# Fitting a minibinder to a Paenibacillus RCK domain protein

The target was an RCK N-terminal domain-containing protein from Paenibacillus, and the sequence used may be just one domain of it. Its binding site spanned helices, their neighbouring loops and a short stretch of strand.

Target sequence: MEDDVILVIAPNEDGRKFVNQLIYNKKSFAVLTNSRTEELDYLEMGAKHVVRIDTYMTKKWIVPHVAVGRIYIFESSLNLSCRYLQICRPWTTREIYIITRYSSPRGVYRGMGADHVIYTKNGDVGFLLEK

Starting minibinder, 80 residues: GLKPKYFKSKKEAYRYLIEVVKENWDKFSEEDRKKLEKVIEEFERTGKATDSGMVVMFTILFDYGVPILPGDEEDRRRLQ

Structure prediction before any mutation:
């Protein structure tokens, strides 16, 4: 069965650890970022596909070049995470996860289209890849 | 000490979103204004930040291209 491409938004250290696990496990994935610095950092880490977009604009539609599978959004802020969620929701029919260390409102993320909101104290969500 | 730019409470974000909505009122359609009025009136009456109200405000502000601070200003700097 052909796996679609995992999409990761990783603006924090928890996300960085998750990307390292994707690289180590040789998963098919892309990193989505709004930061030139983050783009260069992930390319240097060994991520083969890093896409940079402008999350400030609401009508900037970018059609992915690959079949997008599960999406993992590592929360940096409510506003930014909601923007990513709105942009990415139409890209996949698979699950979208929000990974957070904050007491951010689950109902907002779920109302915006997230399938799961995972609260973590230690930042390790590698168990999500065991499927 | 300085607090993070990102909102840490739902109520703090709610008040900010209402402020942004009011500042951009002239941009919205009559239909969207009715939805926003209900959200604002309910908050003024109850003092409660609701998930449904926040979703309405986020969605409409996003649809009209209204920048949402903080975070959004930091995002613009990251893109440069």
């Amino acid at each position: 069965m052909e796996d679609d491409v995992i999409l990761v938004i990783a603006p924090n250290e928890d996300g960085r650890k998750f990307v390292n696990q994707l690289i180590y496990n040789k998963k098919s994935f892309a990193v989505l970022t709004n930061s030139r610095t983050e783009e260069l950092d992930y390319l240097e880490m060994g991520a083969k596909h890093v896409v940079r977009i402008d999350t400030y604009m609401t009508k900037k539609w970018i059609v992915p070049h690959v079949a997008v599978g599960r999406i993992y959004i590592f929360e940096s802020s409510l506003n930014l995470s909601c923007r990513y969620l709105q942009i990415c929701r139409p890209w996949t029919t698979r699950e979208i996860y929000i990974i957070t260390r904050y007491s951010s409102p689950r109902g907002v993320y779920r109302g915006m289209g997230a399938d799961h909101v995972i609260y973590t104290k230690n930042g390790d969500v590698g168990f999500l890849l065991e499927k | 000490g300085l607090k993070p730019k990102y909102f840490k409470s739902k109520k703090e974000a709610y008040r900010y979103l209402i402020e942004v909505v009011k500042e951009n009122w002239d941009k919205f359609s009559e239909e969207d204004r009715k939805k926003l009025e209900k959200v604002i009136e309910e908050f003024e009456r109850t003092g409660k930040a609701t998930d449904s109200g926040m979703v309405v405000m986020f969605t409409i502000l996003f649809d009209y291209g209204v920048p949402i601070l903080p975070g959004d200003e930091e995002d613009r700097r990251r893109l440069q």

All structures and binding effects here were inferred by computation, not observed.

At the start, binder helix 3 laid Phe58 against target Leu78, Asn79, Cys82, Val108 and Met112, and Phe62 against target Thr58, Arg83 and Gln86. The following loop passed target Asn79, and the binder's tail reached target Asn34, Ser35 and Glu38. Each variant was built on the best design so far, called the reference, and compared with it.

## 1. F58K and P70E

The F58K, P70E variant was predicted to bind far less avidly than the reference. Binder Phe58 had occupied a largely hydrophobic patch, whereas loop residue Pro70 only grazed target Asn79. No reliable pose emerged, but putting a charged lysine into that patch was a plausible cost.

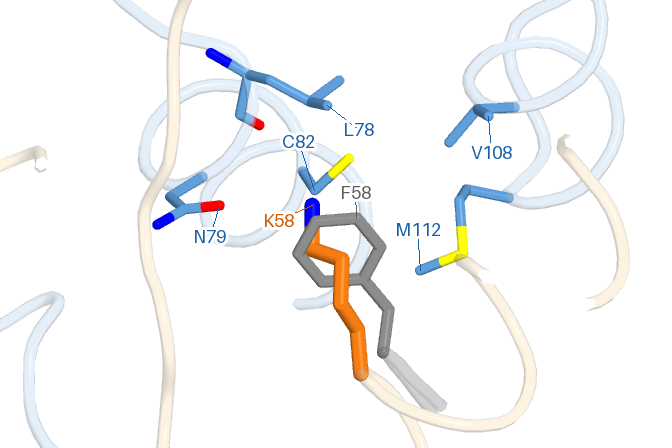
F58K laid onto the earlier pose, with the old side chain gray, the new one orange, and target Leu78, Asn79, Cys82, Val108 and Met112 blue. These views use one predicted model apiece and draw its polar contacts as dashes; some don't hold up in repeat predictions, and the text doesn't count them.

## 2. D75W and R76Y

In simulations, the D75W, R76Y variant was predicted to bind less favorably than the reference. In binder helix 4, Asp75 had rested on target Leu80, and Arg76 had no regular partner. The variant could not be placed with confidence, so its contacts offered no explanation.

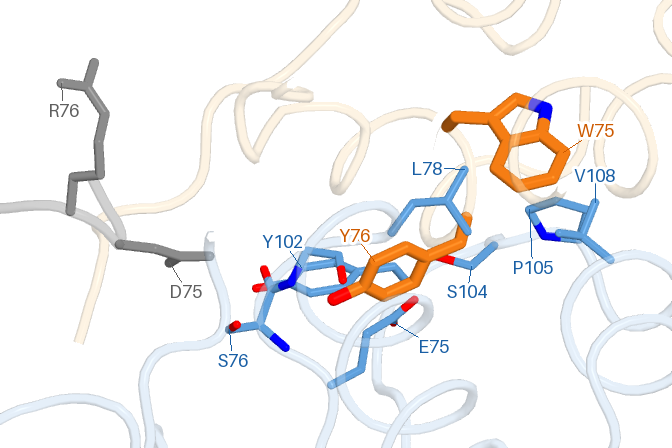
D75W and R76Y laid onto the earlier pose, with target Ser77, Leu78, Tyr102 and Pro105.

## 3. I68T and R76Y

Relative to the reference, I68T with R76Y was predicted to bind better. Binder loop residue Ile68 had simply leaned on target Asn79; threonine, which adds a hydroxyl, hydrogen-bonded to it through both side chain and backbone. Binder Tyr76 found target Leu80. The pose shifted, and binder Leu69 traded its backbone hydrogen bond to that asparagine for packing. Either replacement could have helped, and both were carried forward.

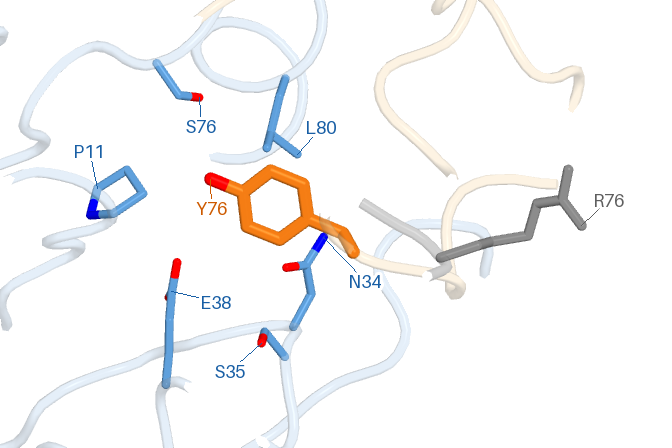
R76Y, with the old binder laid onto the new pose, near target Asn34, Glu38 and Leu80.

## 4. K10Y and D75M

K10Y with D75M strengthened predicted binding. Neither old side chain had a steady contact in the reference. In a shifted pose, Tyr10 of binder helix 1 covered target Pro105 and Val108, while binder Met75 lay against target Leu80 and Arg83 and made a backbone hydrogen bond to target Thr55. Burying more nonpolar surface probably helped, and both replacements were kept.

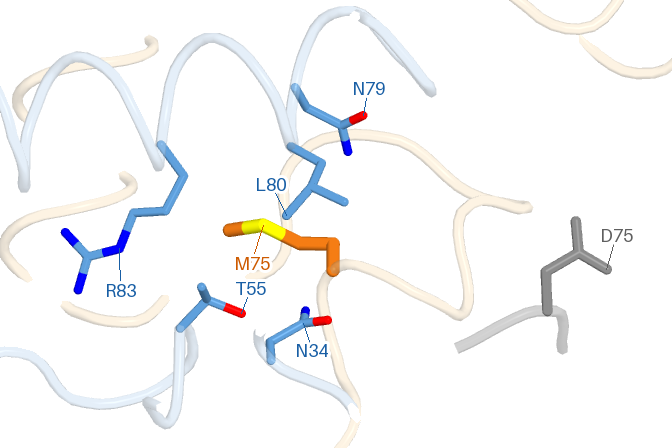
D75M, with the old binder laid onto the new pose, near target Thr55, Leu80 and Arg83.

## 5. T68Q and E74K

Were the binder to take on T68Q and E74K, the expected result would be weaker binding. The longer Gln68 lost the hydrogen bond to target Asn79. Lys74 in binder helix 4 removed a like-charge pairing with target Glu38, but lost the backbone hydrogen bond to target Asn34 as the pose moved. Any electrostatic relief was apparently outweighed.

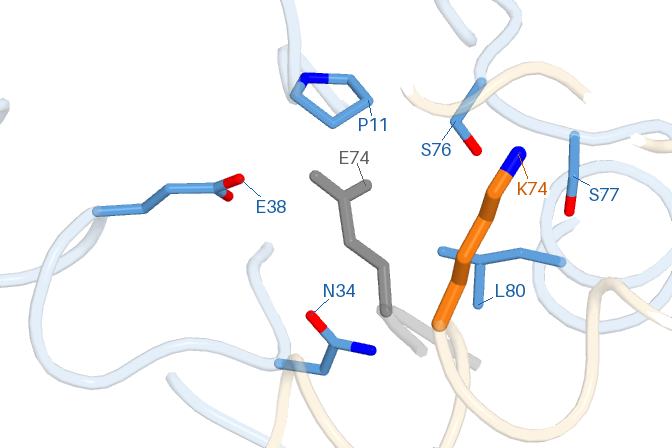
E74K with target Asn34, Glu38, Ser77 and Leu80.

## 6. G1Q and R77H

The G1Q, R77H variant was expected to bind about as well as the reference, which was retained. The binder's first residue lost its backbone hydrogen bond to target Glu75. His77 in binder helix 4 gave up target Ser35 and the salt bridge to target Glu38, but binder Arg78 took over both, perhaps compensating.

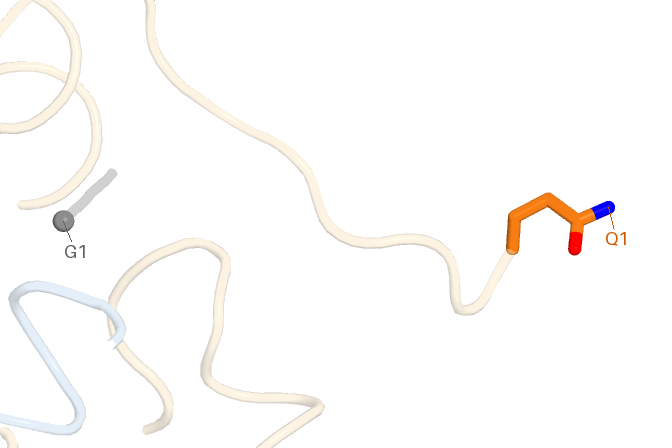
G1Q, with the old binder laid onto the new pose and no target residue near enough to draw.

## 7. F62L and E74H

In the modelled complex, the F62L, E74H variant bound far less favorably than the reference. Binder Phe62 had by now spanned target Asn79, Cys82, Arg83, Gln86 and Met112; leucine reached only the cysteine, suggesting it was too small for this surface. Binder His74 also lost the backbone hydrogen bond to target Asn34.

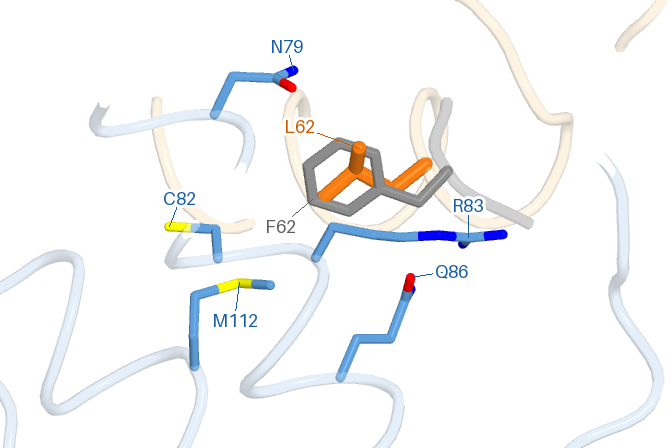
F62L with target Asn79, Cys82, Arg83, Gln86 and Met112.

## 8. F58Y and F62L

Relative to the reference, F58Y with F62L was predicted to bind far worse. Binder Tyr58 kept target Leu78 and Asn79 but lost Cys82 and Val108, possibly because its hydroxyl suited the nonpolar patch poorly. Binder Leu62 again covered less than phenylalanine had. New polar contacts in the binder's tail did not make up the difference.

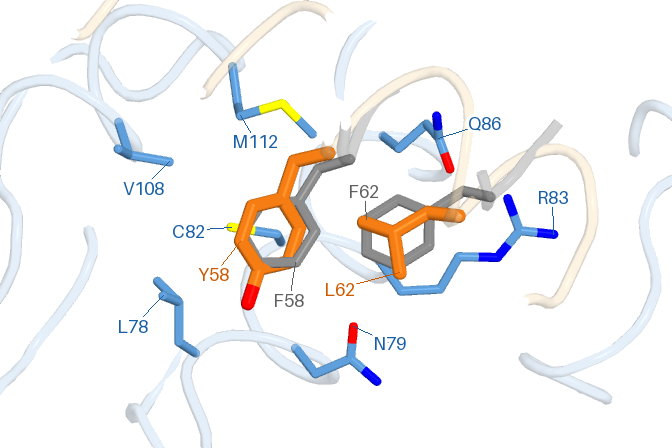
F58Y and F62L with target Leu78, Asn79, Cys82, Arg83 and Val108.

## 9. F62Y and L69F

F62Y with L69F greatly weakened computed binding. Binder Tyr62 preserved most of the ring's packing and added hydrogen bonds to target Asn79, while loop residue Phe69 only brushed the asparagine that leucine had rested on. These contacts did not readily explain so large a loss.

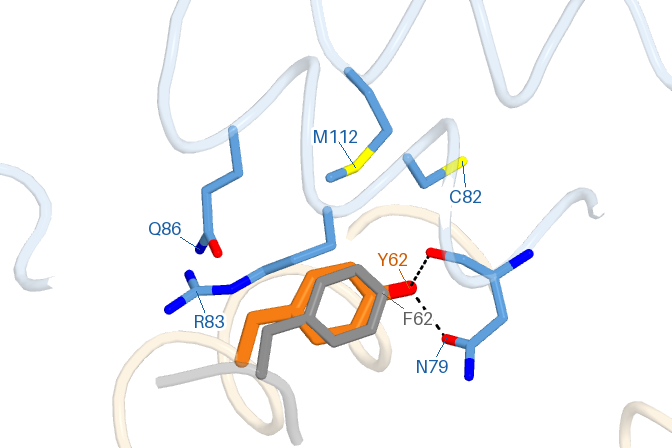
F62Y with target Asn79, Cys82, Arg83, Gln86 and Met112.

## 10. G1S and T68I

Were the binder to adopt G1S and T68I, binding would be expected to weaken. Binder Ser1 lost the backbone hydrogen bond to target Glu75, and Ile68 returned to plain packing on target Asn79 in a shifted pose. Since variant 6 had tolerated the first loss, the missing threonine hydroxyl seemed the likelier cause.

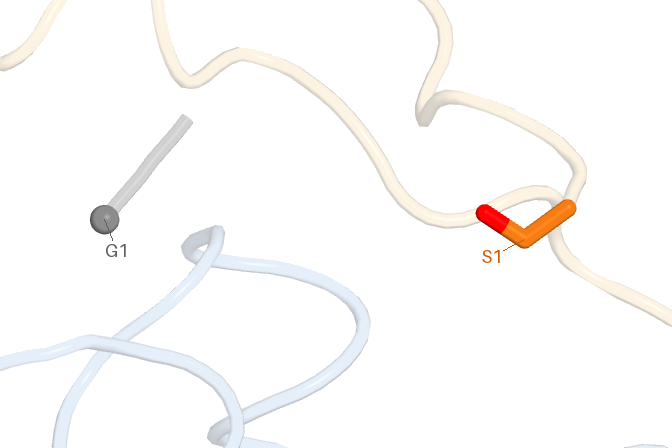
G1S, with the old binder laid onto the new pose and no target residue within drawing range.

## 11. E74D and L79F

The E74D, L79F variant was predicted to bind about as avidly as the reference. Phe79 in the binder's tail extended its contact from target Arg52 to Ile53 and Asp54, while binder Asp74 lost the backbone hydrogen bond to target Asn34. The effects may have cancelled, and neither replacement was kept.

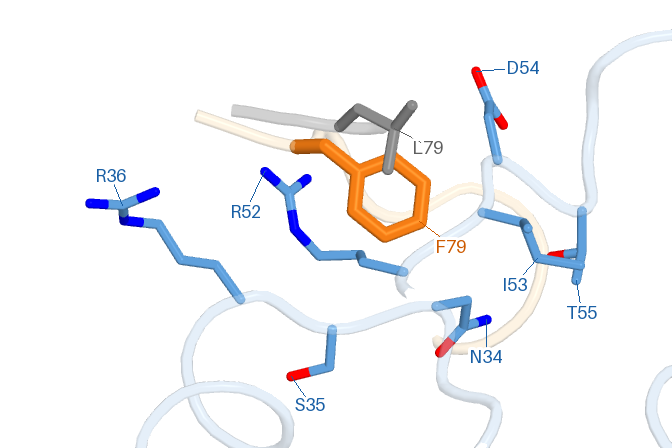
L79F with target Asn34, Arg52, Ile53 and Asp54.

## 12. M54Y and R77Y

In simulations, the M54Y, R77Y variant was computed to bind less favorably than the reference. Met54 in binder helix 3 had touched target Val108; tyrosine added target Leu78, Met112 and a hydrogen bond to Asn79. Binder Tyr77 exchanged the salt bridge to target Glu38 for packing against Leu78 and Pro105. The pose shifted and binder Phe58 lost target Leu78 and Val108, so the new rings may have crowded it from its seat.

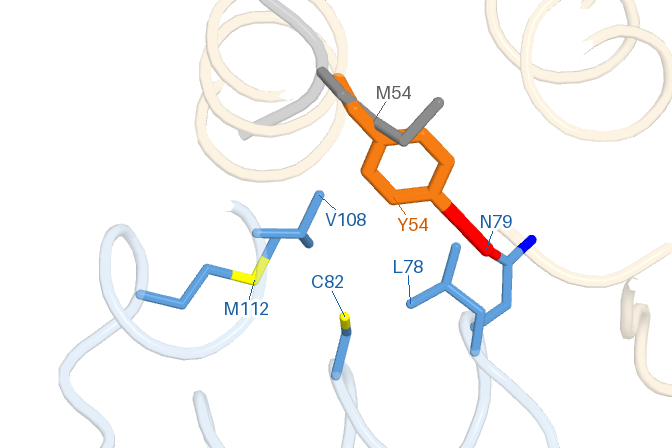
M54Y with target Leu78, Asn79, Val108 and Met112.

## 13. G1M and F62Y

Relative to the reference, G1M with F62Y was predicted to bind far worse. Binder Met1 lost the hold on target Glu75, and binder Tyr62 again hydrogen-bonded to target Asn79 while keeping its packing. Another large loss cast suspicion on tyrosine. The contacts gave no clear reason, though stripping water from its hydroxyl may have cost more than the new bonds repaid.

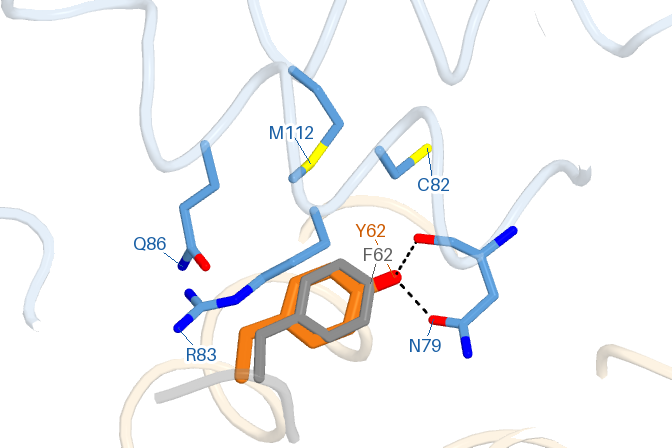
F62Y among target Asn79, Cys82, Arg83, Gln86 and Met112.

## 14. D51M and F62S

D51M with F62S sharply weakened modelled binding, leaving no trustworthy pose. Asp51 in binder helix 3 had lain against target Gly107 and Val108. Its replacement may have mattered, but a small, polar serine could hardly have covered the surface that binder Phe62 did.

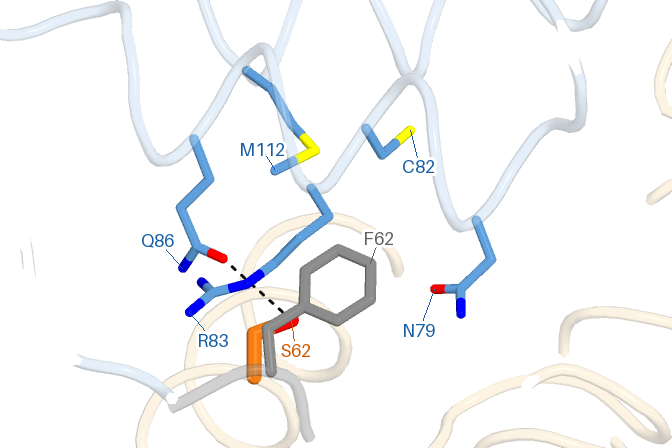
F62S with target Asn79, Cys82, Arg83, Gln86 and Met112.

## 15. G1I and R77S

Were the binder to take on G1I and R77S, the predicted result would be improved binding. Binder Ile1 exchanged glycine's backbone hydrogen bond to target Glu75 for packing against target Ser77, Leu78 and Tyr102, and binder Phe58 regained target Met112. Binder Ser77 lost arginine's contacts with target Ser35 and Glu38. The branched, nonpolar isoleucine seemed the likelier contributor, though it was not tested alone. Both replacements entered the reference.

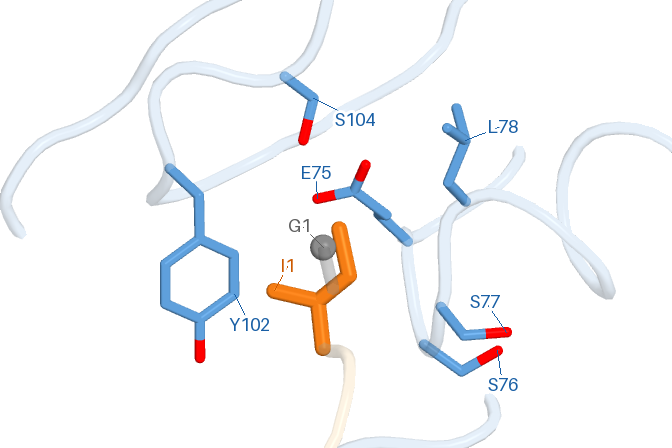
G1I with target Glu75, Ser77, Leu78 and Tyr102.

## 16. L2K and L79M

The L2K, L79M variant was expected to bind less avidly than the reference. Binder position 2 had no lasting contact before or after. In the binder's tail, Met79 kept target Asn34, Ile53 and Asp54 but lost Arg52. With new hydrogen bonds to target Asn79 appearing elsewhere, the contacts explained the decline only partly.

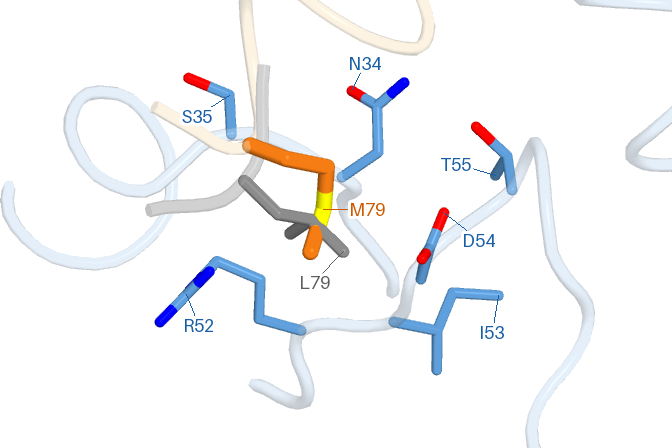
L79M with target Asn34, Arg52, Ile53 and Asp54.

## 17. F58E and D63E

In the modelled complex, the F58E, D63E variant bound far less favorably than the reference. Binder Glu58 retained only target Cys82 and Met112, and Glu63, also in helix 3, lost aspartate's hydrogen bond to target Gln86 as the pose shifted. As with lysine, a charge probably sat badly where the ring had been.

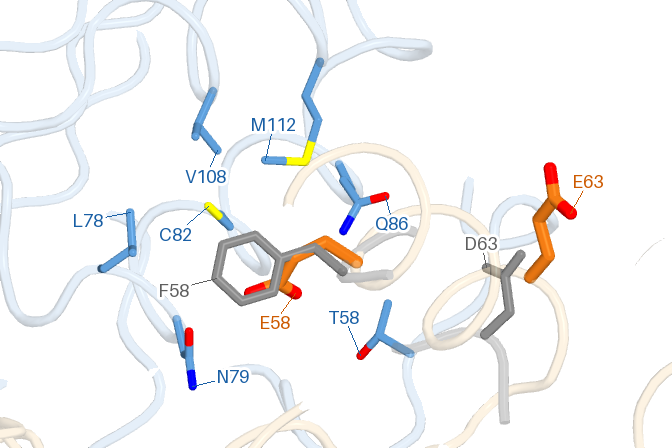
F58E and D63E with target Leu78, Cys82, Gln86, Val108 and Met112.

## 18. V55M and F58N

Relative to the reference, V55M with F58N was predicted to bind far worse, and no dependable pose was found. Val55 in binder helix 3 had fitted against target Val108, Gly111 and Met112. Methionine may have been too long there, but losing binder Phe58 to a small polar residue also matched the earlier large losses.

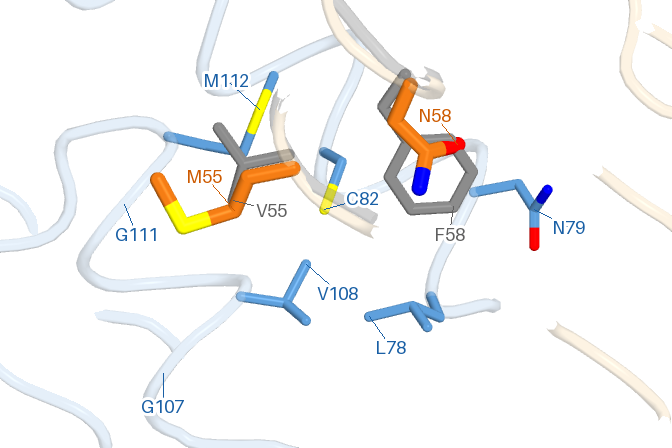
V55M and F58N laid onto the earlier pose, with target Leu78, Cys82, Val108, Gly111 and Met112.

## 19. L69P and Q80E

L69P with Q80E weakened predicted binding. Binder Pro69 lost leucine's contact with target Asn79 and may have constrained the loop. The binder's last residue only skimmed the target near Arg36, whether glutamine or glutamate.

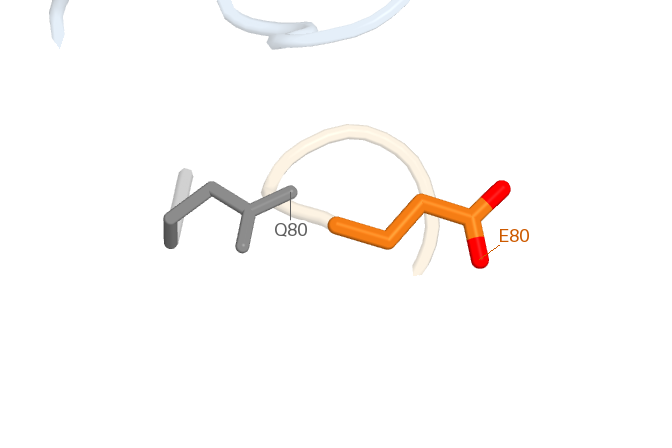
Q80E, with the old binder laid onto the new pose and no target residue close enough to draw.

## The final design and what the target favored

The best design was variant 15, carrying G1I, K10Y, I68T, D75M, R76Y and R77S. It was predicted to bind far better than the start, with a confidently modelled interface.

Final sequence: ILKPKYFKSYKEAYRYLIEVVKENWDKFSEEDRKKLEKVIEEFERTGKATDSGMVVMFTILFDYGVPTLPGDEEMYSRLQ

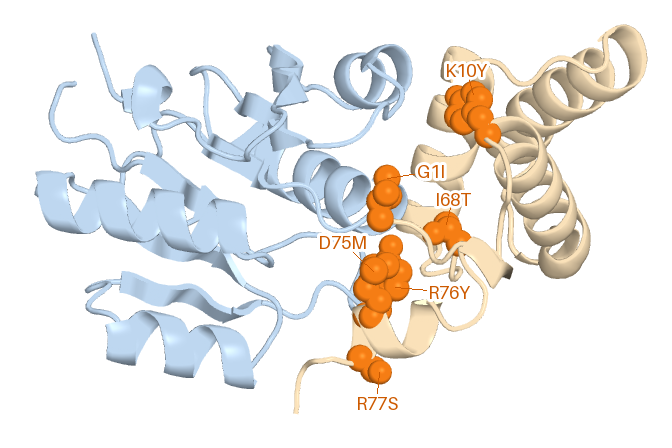
The whole final complex, with the target pale blue, the binder pale orange and side chains that differ from the start as orange spheres.

Above all, the predictions favored phenylalanine at binder positions 58 and 62, over the target surface around Cys82 and Met112. Every variant that changed either fared far worse, even with tyrosine. Beside them, binder Asp51, Met54 and Val55 covered target Val108. At target Asn79, the preferred binder partners were a short hydrogen-bonding threonine at 68 and leucine at 69.

Around this core, the predictions favored nonpolar or aromatic packing: binder Ile1 on target Leu78 and Tyr102, binder Tyr10 on target Pro105 and Val108, binder Met75 on target Leu80, and binder Tyr76, which ended on target Tyr56. In the binder's tail, Arg78 supplied the salt bridge to target Glu38, and Leu79 lay along target Arg52 to Asp54.

Because replacements came in pairs, these individual preferences remained inferences. Together, the predictions argued against charged, polar or smaller side chains at binder positions 58 and 62, a bulky ring at 54, and accepting extra hydrogen bonds at the expense of the phenylalanine core.